Biochemist: The target is a MaoC family dehydratase from a Chloroflexota bacterium: MVIKTENLIGRSAEVTTKITSEVISRFAELCGDENPIHLSDEAAALQGFKGRIAHGVLQASFLSAIVGMELPGPGSVLQQMELKWLKPCYVGDEIRISLEITEAHESVQTVICKALITNQRGEVISRGRLQVGVGGLHG

The starting binder is a nanobody, numbered sequentially along its chain: QVQLQESGGGLVQAGGSLRLSCKASGIILSSYRTTWYRQAPGKERELVALITTGGSTETVDSVKGRFTISRDNVQNTVYLEMNNLKPEDTAVYYCNALRVVTEEDYWGQGTQVTVSS

Structure prediction before any mutation:
Amino acid sequence: MVIKTENLIGRSAEVTTKITSEVISRFAELCGDENPIHLSDEAAALQGFKGRIAHGVLQASFLSAIVGMELPGPGSVLQQMELKWLKPCYVGDEIRISLEITEAHESVQTVICKALITNQRGEVISRGRLQVGVGGLHG
Amino acid sequence: QVQLQESGGGLVQAGGSLRLSCKASGIILSSYRTTWYRQAPGKERELVALITTGGSTETVDSVKGRFTISRDNVQNTVYLEMNNLKPEDTAVYYCNALRVVTEEDYWGQGTQVTVSS
Repeated sequence: MVIKTENLIGRSAEVTTKITSEVISRFAELCGDENPIHLSDEAAALQGFKGRIAHGVLQASFLSAIVGMELPGPGSVLQQMELKWLKPCYVGDEIRISLEITEAHESVQTVICKALITNQRGEVISRGRLQVGVGGLHG
Repeated sequence: QVQLQESGGGLVQAGGSLRLSCKASGIILSSYRTTWYRQAPGKERELVALITTGGSTETVDSVKGRFTISRDNVQNTVYLEMNNLKPEDTAVYYCNALRVVTEEDYWGQGTQVTVSS
């Protein structure tokens, strides 16, 4: 069954989450990226950061969750993601992840989404473009 | 050219009220998420309130019930109505307009609010 995709354009979703040291430590253990800049304020400071920074790919994991659970939601398939990291995400930051569908392609049952991630200071820390398959969406 | 101009700041006694305005030129604010931020001396800038393109609003807990954000599409202006002001509300207040799909991010120059005890 072909999903009518034009009704998806302009739909948006947004999630706010706090980046804690526990979140970073669990993600490091899960994925194996235990680079000291994520786990030690002293190590991060030697590299010029104000303190420990979250993995850039942790932000990508939150985008994946929004795609799979919210917009387009269950049954969707994340096919491509381009994510650019513009500023570090520190322990204690609260990030707001915003996603909006900007293009829909009915013949191939896909949508294109734009993403921005901002912190509690109003800084844009990341931007993204996602391609998502929507042929598996069922109401 | 895009410009956000804040106004309405000033000196006010504790318990008083102010209404901040953010008037835009070069963009239509109803197409942007508009956010008021504030920055007190020696502190990091922090979110105060926002209004989405759809008109939904959010305020932080520290000002909930005292501050109200609204948008007037005819005047292309976003307001922050601040009631029962406290000395800790003293800060420079900034207007920000953000649009995800175009990655546009505009800031005003800020307006000073000073609340005396």

Structural biologist: All structures and outcomes here come from computed predictions, and none is measured.

Biochemist: In the binder's CDR3, does changing valine 100 to isoleucine and glutamate 103 to valine favour or disfavour binding?

Structural biologist: It is predicted to disfavour binding strongly. Originally, Val100 rests on the target's Lys114, Ala115 and Leu116, while Glu103 forms salt bridges with its Lys114 and Arg127. The mutant has no reliable pose. Losing that charge pairing is a plausible cause, though the changes come together.

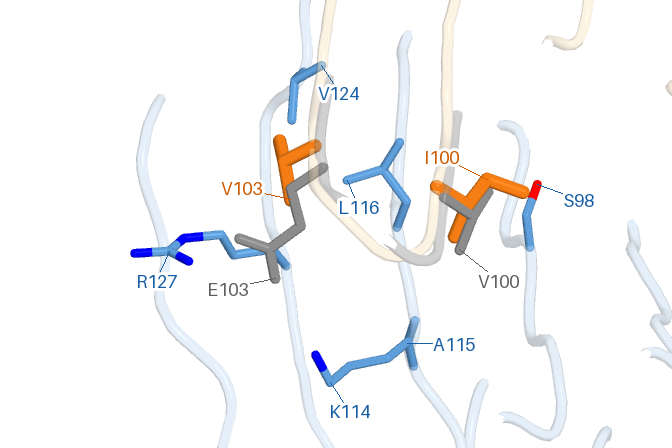
Valine 100 to isoleucine and glutamate 103 to valine near target Lys114, Leu116 and Arg127, with old side chains gray, new ones orange and target residues blue. Each close-up shows one of several predicted models, with close polar atoms joined by dashes; the description keeps to bonds found in a majority of the models.

Biochemist: Is arginine 33 to methionine, with aspartate 105 to glycine, neutral for binding?

Structural biologist: No, it's predicted to be very detrimental, with no settled pose. Arg33, in CDR1, makes a salt bridge to the target's Glu14 and a hydrogen bond to its Ser98, which methionine is ill equipped to replace. Asp105, in CDR3, only grazes target Val124.

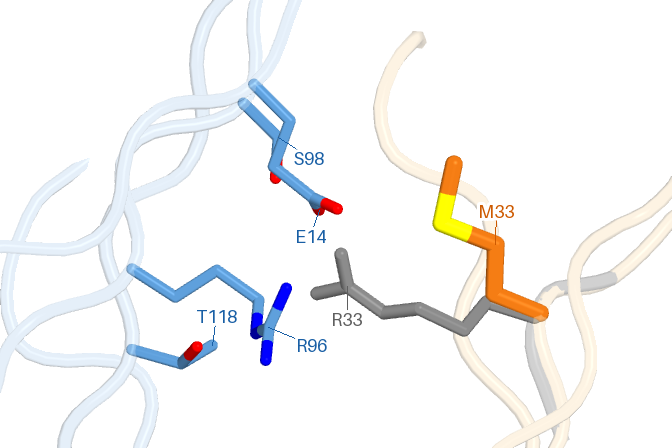
Arginine 33 to methionine, overlaid on the earlier pose, near target Glu14 and Ser98.

Biochemist: Do leucine 50 to proline, glutamate 58 to leucine and leucine 98 to isoleucine make a weaker or stronger partner?

Structural biologist: Much weaker, the model suggests, and it cannot place the mutant. In CDR2, Leu50 brushes the target's Arg96 and Glu58 forms a salt bridge with it; in CDR3, Leu98 lies against target Leu116. Proline might distort the binder's strand, but the effects can't be separated.

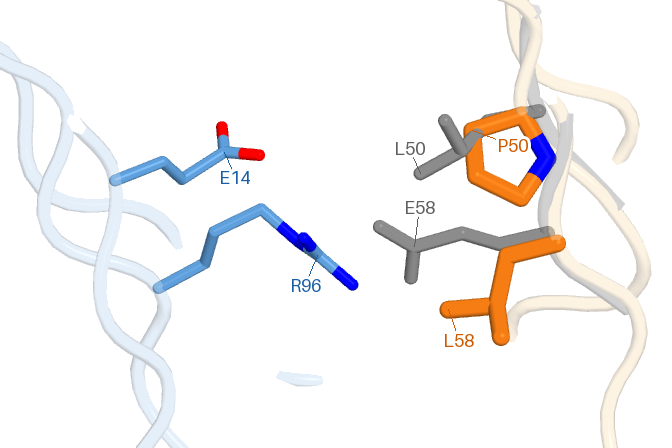
Glutamate 58 to leucine and leucine 50 to proline, overlaid on the earlier pose, near target Glu14 and Arg96.

Biochemist: How do arginine 33 to histidine and arginine 99 to aspartate affect binding?

Structural biologist: They are expected to disfavour it heavily, and no dependable pose emerges. Arg99 hardly meets the target's Leu116, so I suspect position 33, where a shorter, mostly uncharged histidine would struggle to pair with target Glu14.

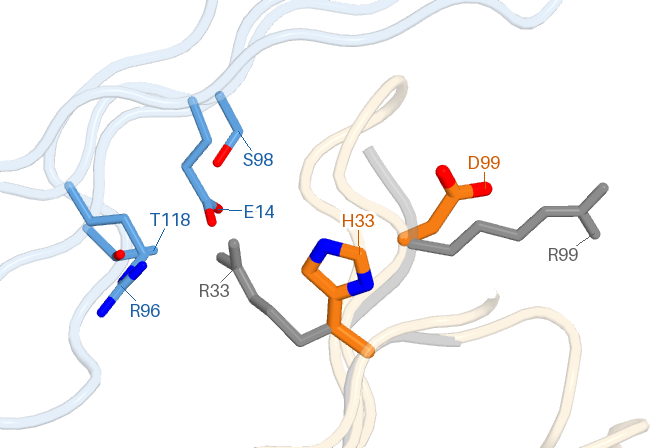
Arginine 33 to histidine and arginine 99 to aspartate, overlaid on the earlier pose, near target Glu14 and Arg96.

Biochemist: Is aspartate 105 to glutamine a neutral change?

Structural biologist: No, it's predicted to be beneficial, and this becomes the current lead. Gln105 only skims the target's Gly122 and Val124, so its own contacts explain little. Elsewhere, Arg33 gains a hydrogen bond to target Thr118, Leu50 settles against target Arg96, and Val100 shifts from target Lys114 and Ala115 towards Ser98.

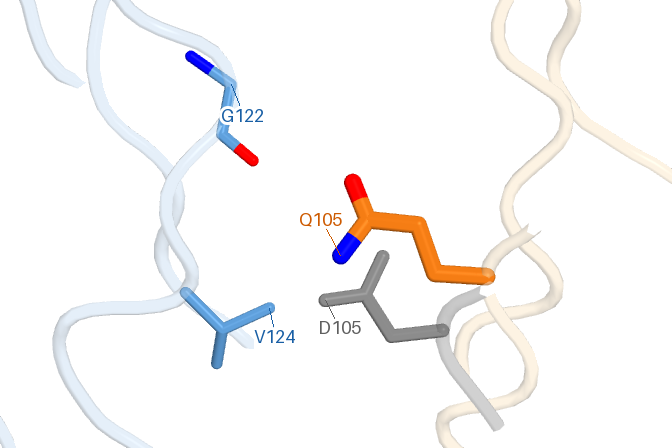
Aspartate 105 to glutamine beside target Gly122 and Val124.

Biochemist: Is the mutant with leucine 50 to methionine and leucine 98 to asparagine a weaker or stronger partner?

Structural biologist: Far weaker than the current lead, by prediction, with no trustworthy pose. Leu50 covers the target's Arg96 and Leu98 its Leu116. Polar asparagine seems a poor match for that greasy neighbour, although methionine may contribute.

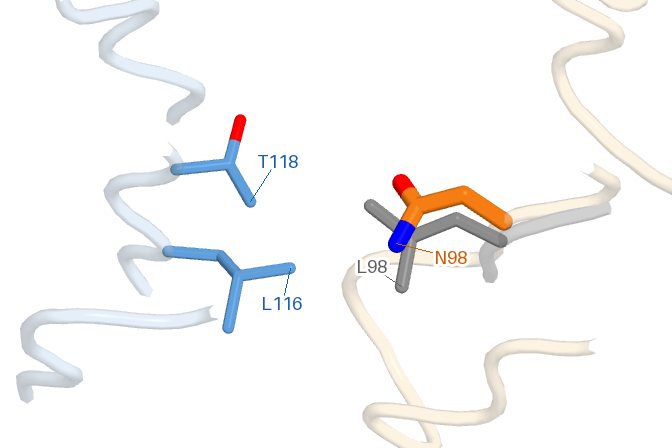
Leucine 98 to asparagine near target Leu116 and Thr118.

Biochemist: Do leucine 50 to isoleucine, valine 100 to glutamate and valine 101 to isoleucine favour binding or disfavour it?

Structural biologist: The prediction is sharply unfavourable, and the pose is uncertain. Leu50 lies on the target's Arg96, Val100 on its Ser98 and Leu116, and Val101 on its Glu100 and Thr102. The isoleucines keep the hydrophobic character, so a charge beside target Leu116 is my likeliest suspect.

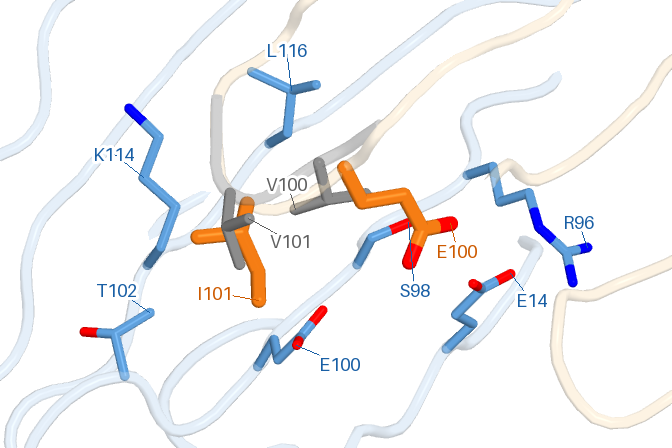
Valine 101 to isoleucine and valine 100 to glutamate, overlaid on the earlier pose, near target Ser98, Glu100, Thr102 and Leu116.

Biochemist: Are isoleucine 28 to threonine and valine 100 to isoleucine neutral together?

Structural biologist: No, they're computed to be beneficial, and both enter the current lead. Position 28, in CDR1, has no lasting target contact either way. Ile100 meets the target's Ser98 and Leu116 as valine does, perhaps filling the space better, though I can't credit it alone. Its acceptance here points to the loss of binder Glu103 as the first mutant's problem.

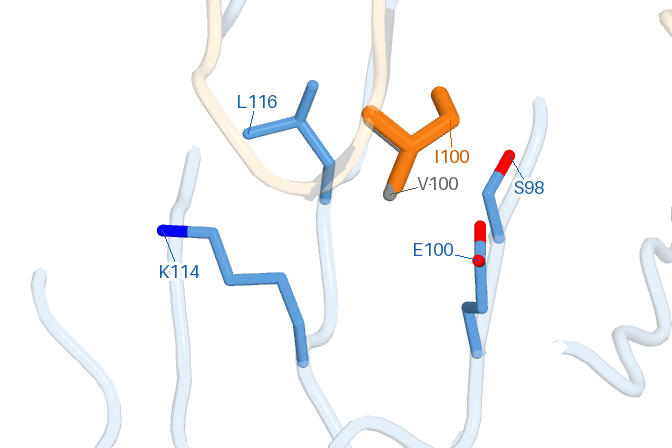
Valine 100 to isoleucine near target Ser98 and Leu116.

Biochemist: Weaker or stronger with arginine 33 to glycine, threonine 52 to serine and isoleucine 100 to glutamate?

Structural biologist: Much weaker in the prediction, which finds no convincing pose. Glycine removes the side chain that bonds to the target's Glu14, Ser98 and Thr118, and glutamate again replaces a hydrophobic contact with its Leu116. Thr52, in CDR2, scarcely reaches target Arg96, so it probably matters less.

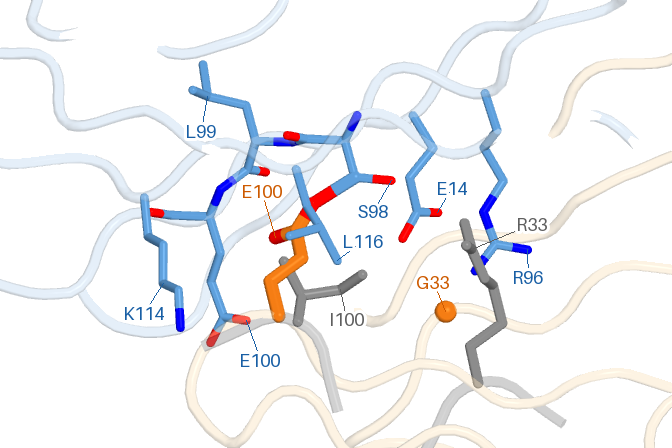
Isoleucine 100 to glutamate and arginine 33 to glycine near target Glu14, Ser98 and Leu116.

Biochemist: What do glutamate 58 to threonine, leucine 98 to isoleucine and isoleucine 100 to valine do for binding?

Structural biologist: They're predicted to disfavour it greatly. Thr58 loses the salt bridge to the target's Arg96. Ile98 still meets target Leu116, but Val100 trades target Ser98 for Lys114. Val101 gains a backbone hydrogen bond to that lysine while Glu103 loses its salt bridge to it, so CDR3 seems to sit differently.

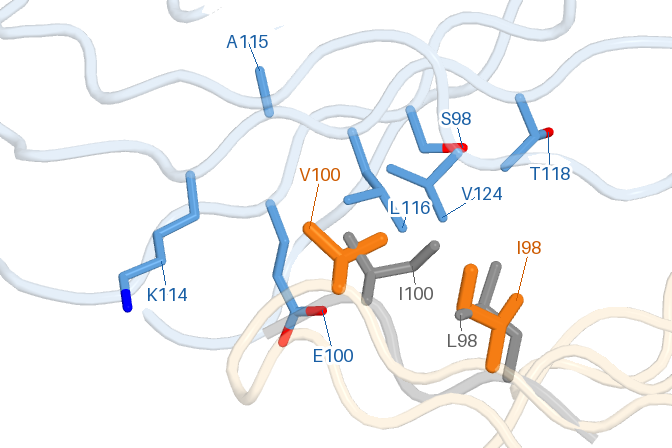
Isoleucine 100 to valine and leucine 98 to isoleucine near target Ser98, Lys114 and Leu116.

Biochemist: Is the combination of glycine 54 to aspartate, glutamate 58 to aspartate and arginine 99 to lysine neutral?

Structural biologist: No, it's modelled as beneficial, and all three join the current lead. Asp58 keeps the salt bridge to the target's Arg96 with a shorter side chain, and positions 54 and 99 make no consistent contact before or after. The contacts don't explain the gain.

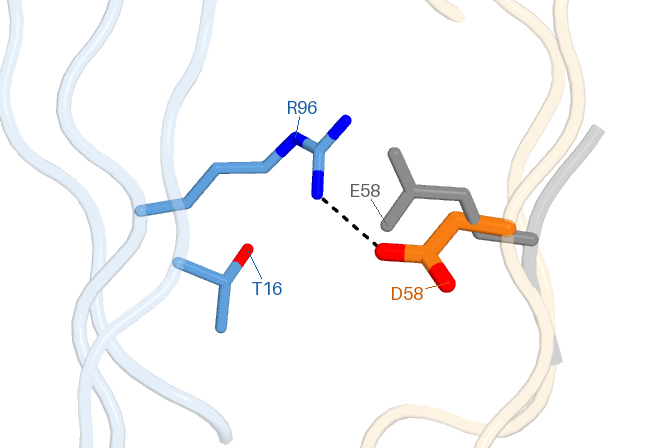
Glutamate 58 to aspartate near target Thr16 and Arg96.

Biochemist: Is the valine 101 to glycine mutant a weaker or stronger partner?

Structural biologist: Far weaker, as modelled. Valine nestles against the target's Glu100 and Thr102, whereas glycine only brushes residues around its Lys114 and Arg127. Binder Ile100 leaves target Ser98, and new CDR2 contacts with target Ser12 and Glu14 don't compensate. Valine probably both fills space and steadies the loop.

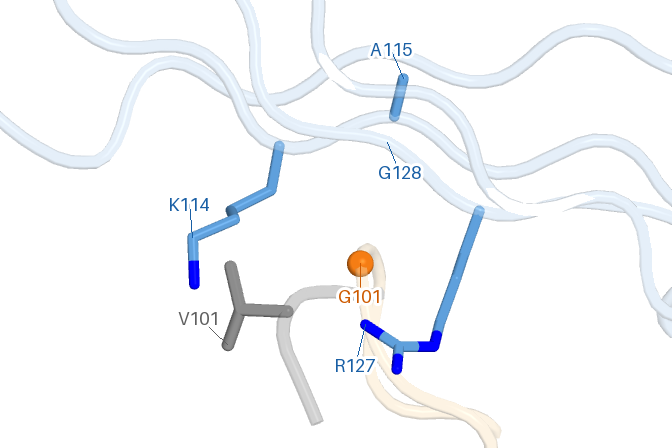
Valine 101 to glycine, with the old binder overlaid on the new pose, near target Lys114 and Arg127.

Biochemist: Do threonine 53 to lysine and aspartate 58 to histidine favour or disfavour binding?

Structural biologist: They're predicted to favour it, and both pass into the current lead. Thr53 has no regular contact, but the longer, positive lysine reaches from CDR2 to form a salt bridge with the target's Glu100 and a hydrogen bond with its Gly10 backbone. His58 gives up the bridge to target Arg96 and leans on Thr16, so that bridge is dispensable here. Either change could supply the gain.

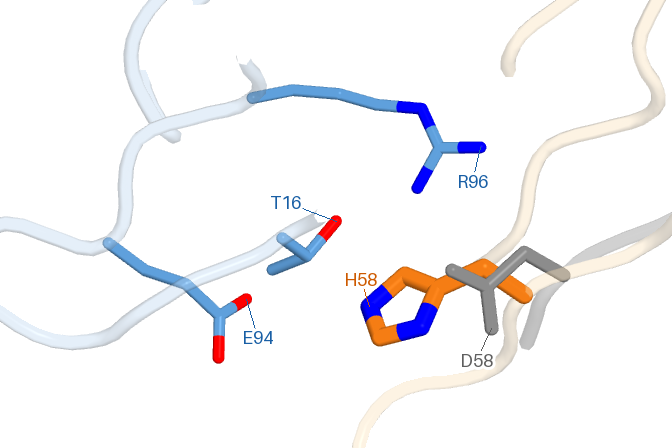
Aspartate 58 to histidine near target Thr16 and Arg96.

Biochemist: Is isoleucine 100 to threonine, with glutamine 105 to aspartate, neutral?

Structural biologist: No, it's expected to be highly detrimental, and the pose becomes unreliable. Threonine offers less hydrophobic surface to the target's Ser98 and Leu116. Aspartate, at the fringe near target Val124, undoes an earlier gain, so both may contribute.

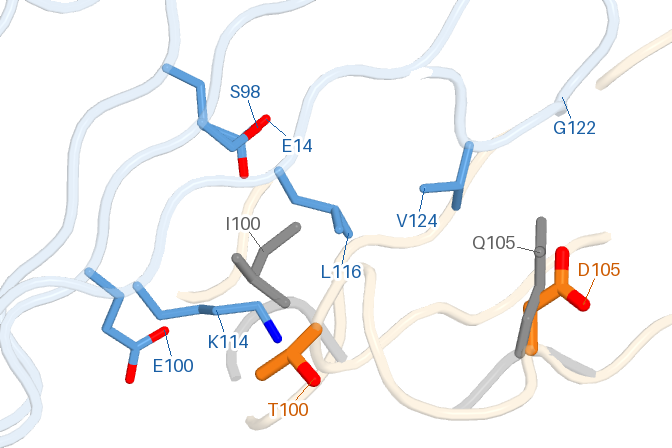
Isoleucine 100 to threonine and glutamine 105 to aspartate, overlaid on the earlier pose, near target Ser98, Leu116 and Val124.

Biochemist: Does arginine 33 to lysine give a weaker or stronger partner?

Structural biologist: Weaker, the prediction says. Lysine keeps the salt bridge to the target's Glu14 and the hydrogen bond to its Ser98, but loses the bond to Thr118 and the packing against Arg96. Binder Lys53 and His58 also lose their holds on target Gly10 and Thr16. Charge alone seems insufficient: arginine's broad guanidinium can serve more partners at once.

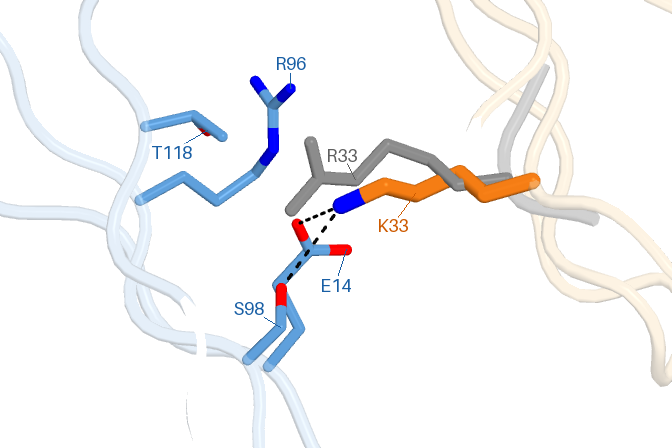
Arginine 33 to lysine among target Glu14, Arg96, Ser98 and Thr118.

Biochemist: Does arginine 33 to glutamate favour or disfavour binding?

Structural biologist: It's predicted to disfavour it severely. The hydrogen bond to the target's Ser98 survives, but the salt bridge with its Glu14 becomes a meeting of negative charges, which presumably repel. The framework shifts too, with binder Leu47 losing its backbone hydrogen bond to target Gln120.

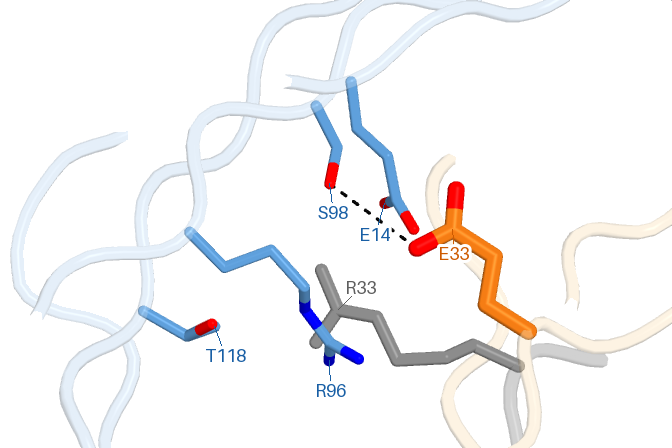
Arginine 33 to glutamate among target Glu14, Arg96, Ser98 and Thr118.

Biochemist: Are arginine 33 to valine, leucine 50 to glutamine and valine 101 to alanine neutral together?

Structural biologist: No, the computed effect is very detrimental. Gln50 adds a hydrogen bond to the target's Arg96, but Val33 hardly reaches its Glu14, and Ala101 only grazes its Glu100 and Thr102. Both losses echo the single changes at 33 and 101.

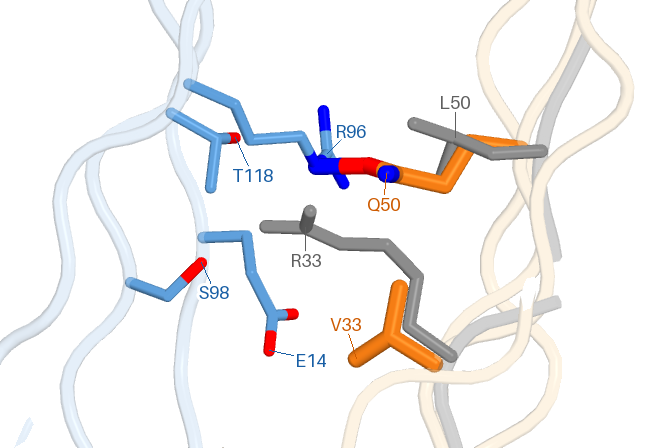
Arginine 33 to valine and leucine 50 to glutamine near target Glu14 and Arg96.

Biochemist: Which design comes out best overall?

Structural biologist: The current lead, which is predicted to bind far better than the start, with a confidently modelled interface. It carries Thr28, Lys53, Asp54, His58, Lys99, Ile100 and Gln105: QVQLQESGGGLVQAGGSLRLSCKASGITLSSYRTTWYRQAPGKERELVALITKDGSTHTVDSVKGRFTISRDNVQNTVYLEMNNLKPEDTAVYYCNALKIVTEEQYWGQGTQVTVSS

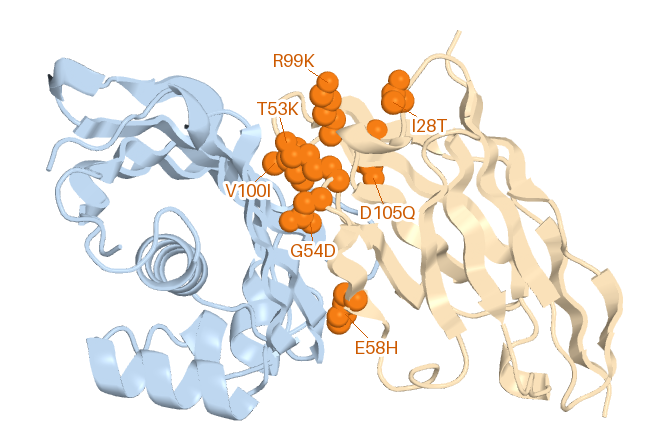
The final complex, with the target pale blue, the binder pale orange and side chains that differ from the start as orange spheres.

Biochemist: What does this target want from a binder?

Structural biologist: The predictions favour arginine at binder position 33, bonding to the target's Glu14, Ser98 and Thr118. In CDR3, they favour hydrophobic Leu98 and Ile100 over target Leu116, Val101 against target Glu100 and Thr102, and acidic Glu103 paired with target Lys114 and Arg127. Neutral glutamine does better than aspartate at 105.

In CDR2, they favour Leu50 on target Arg96 and, as a pair, Lys53 reaching target Glu100 with His58 on target Thr16. The binder's framework residues Tyr37, Glu44, Arg45, Leu47 and Trp107 hold the target's loop from Gln120 to Gly122, though none is varied here.

The predictions argue against replacing binder Arg33, even with lysine, or shrinking Val101. Less firmly, since those changes come with others, they discourage polar or charged side chains at binder positions 98 and 100, and removing the charge at 103.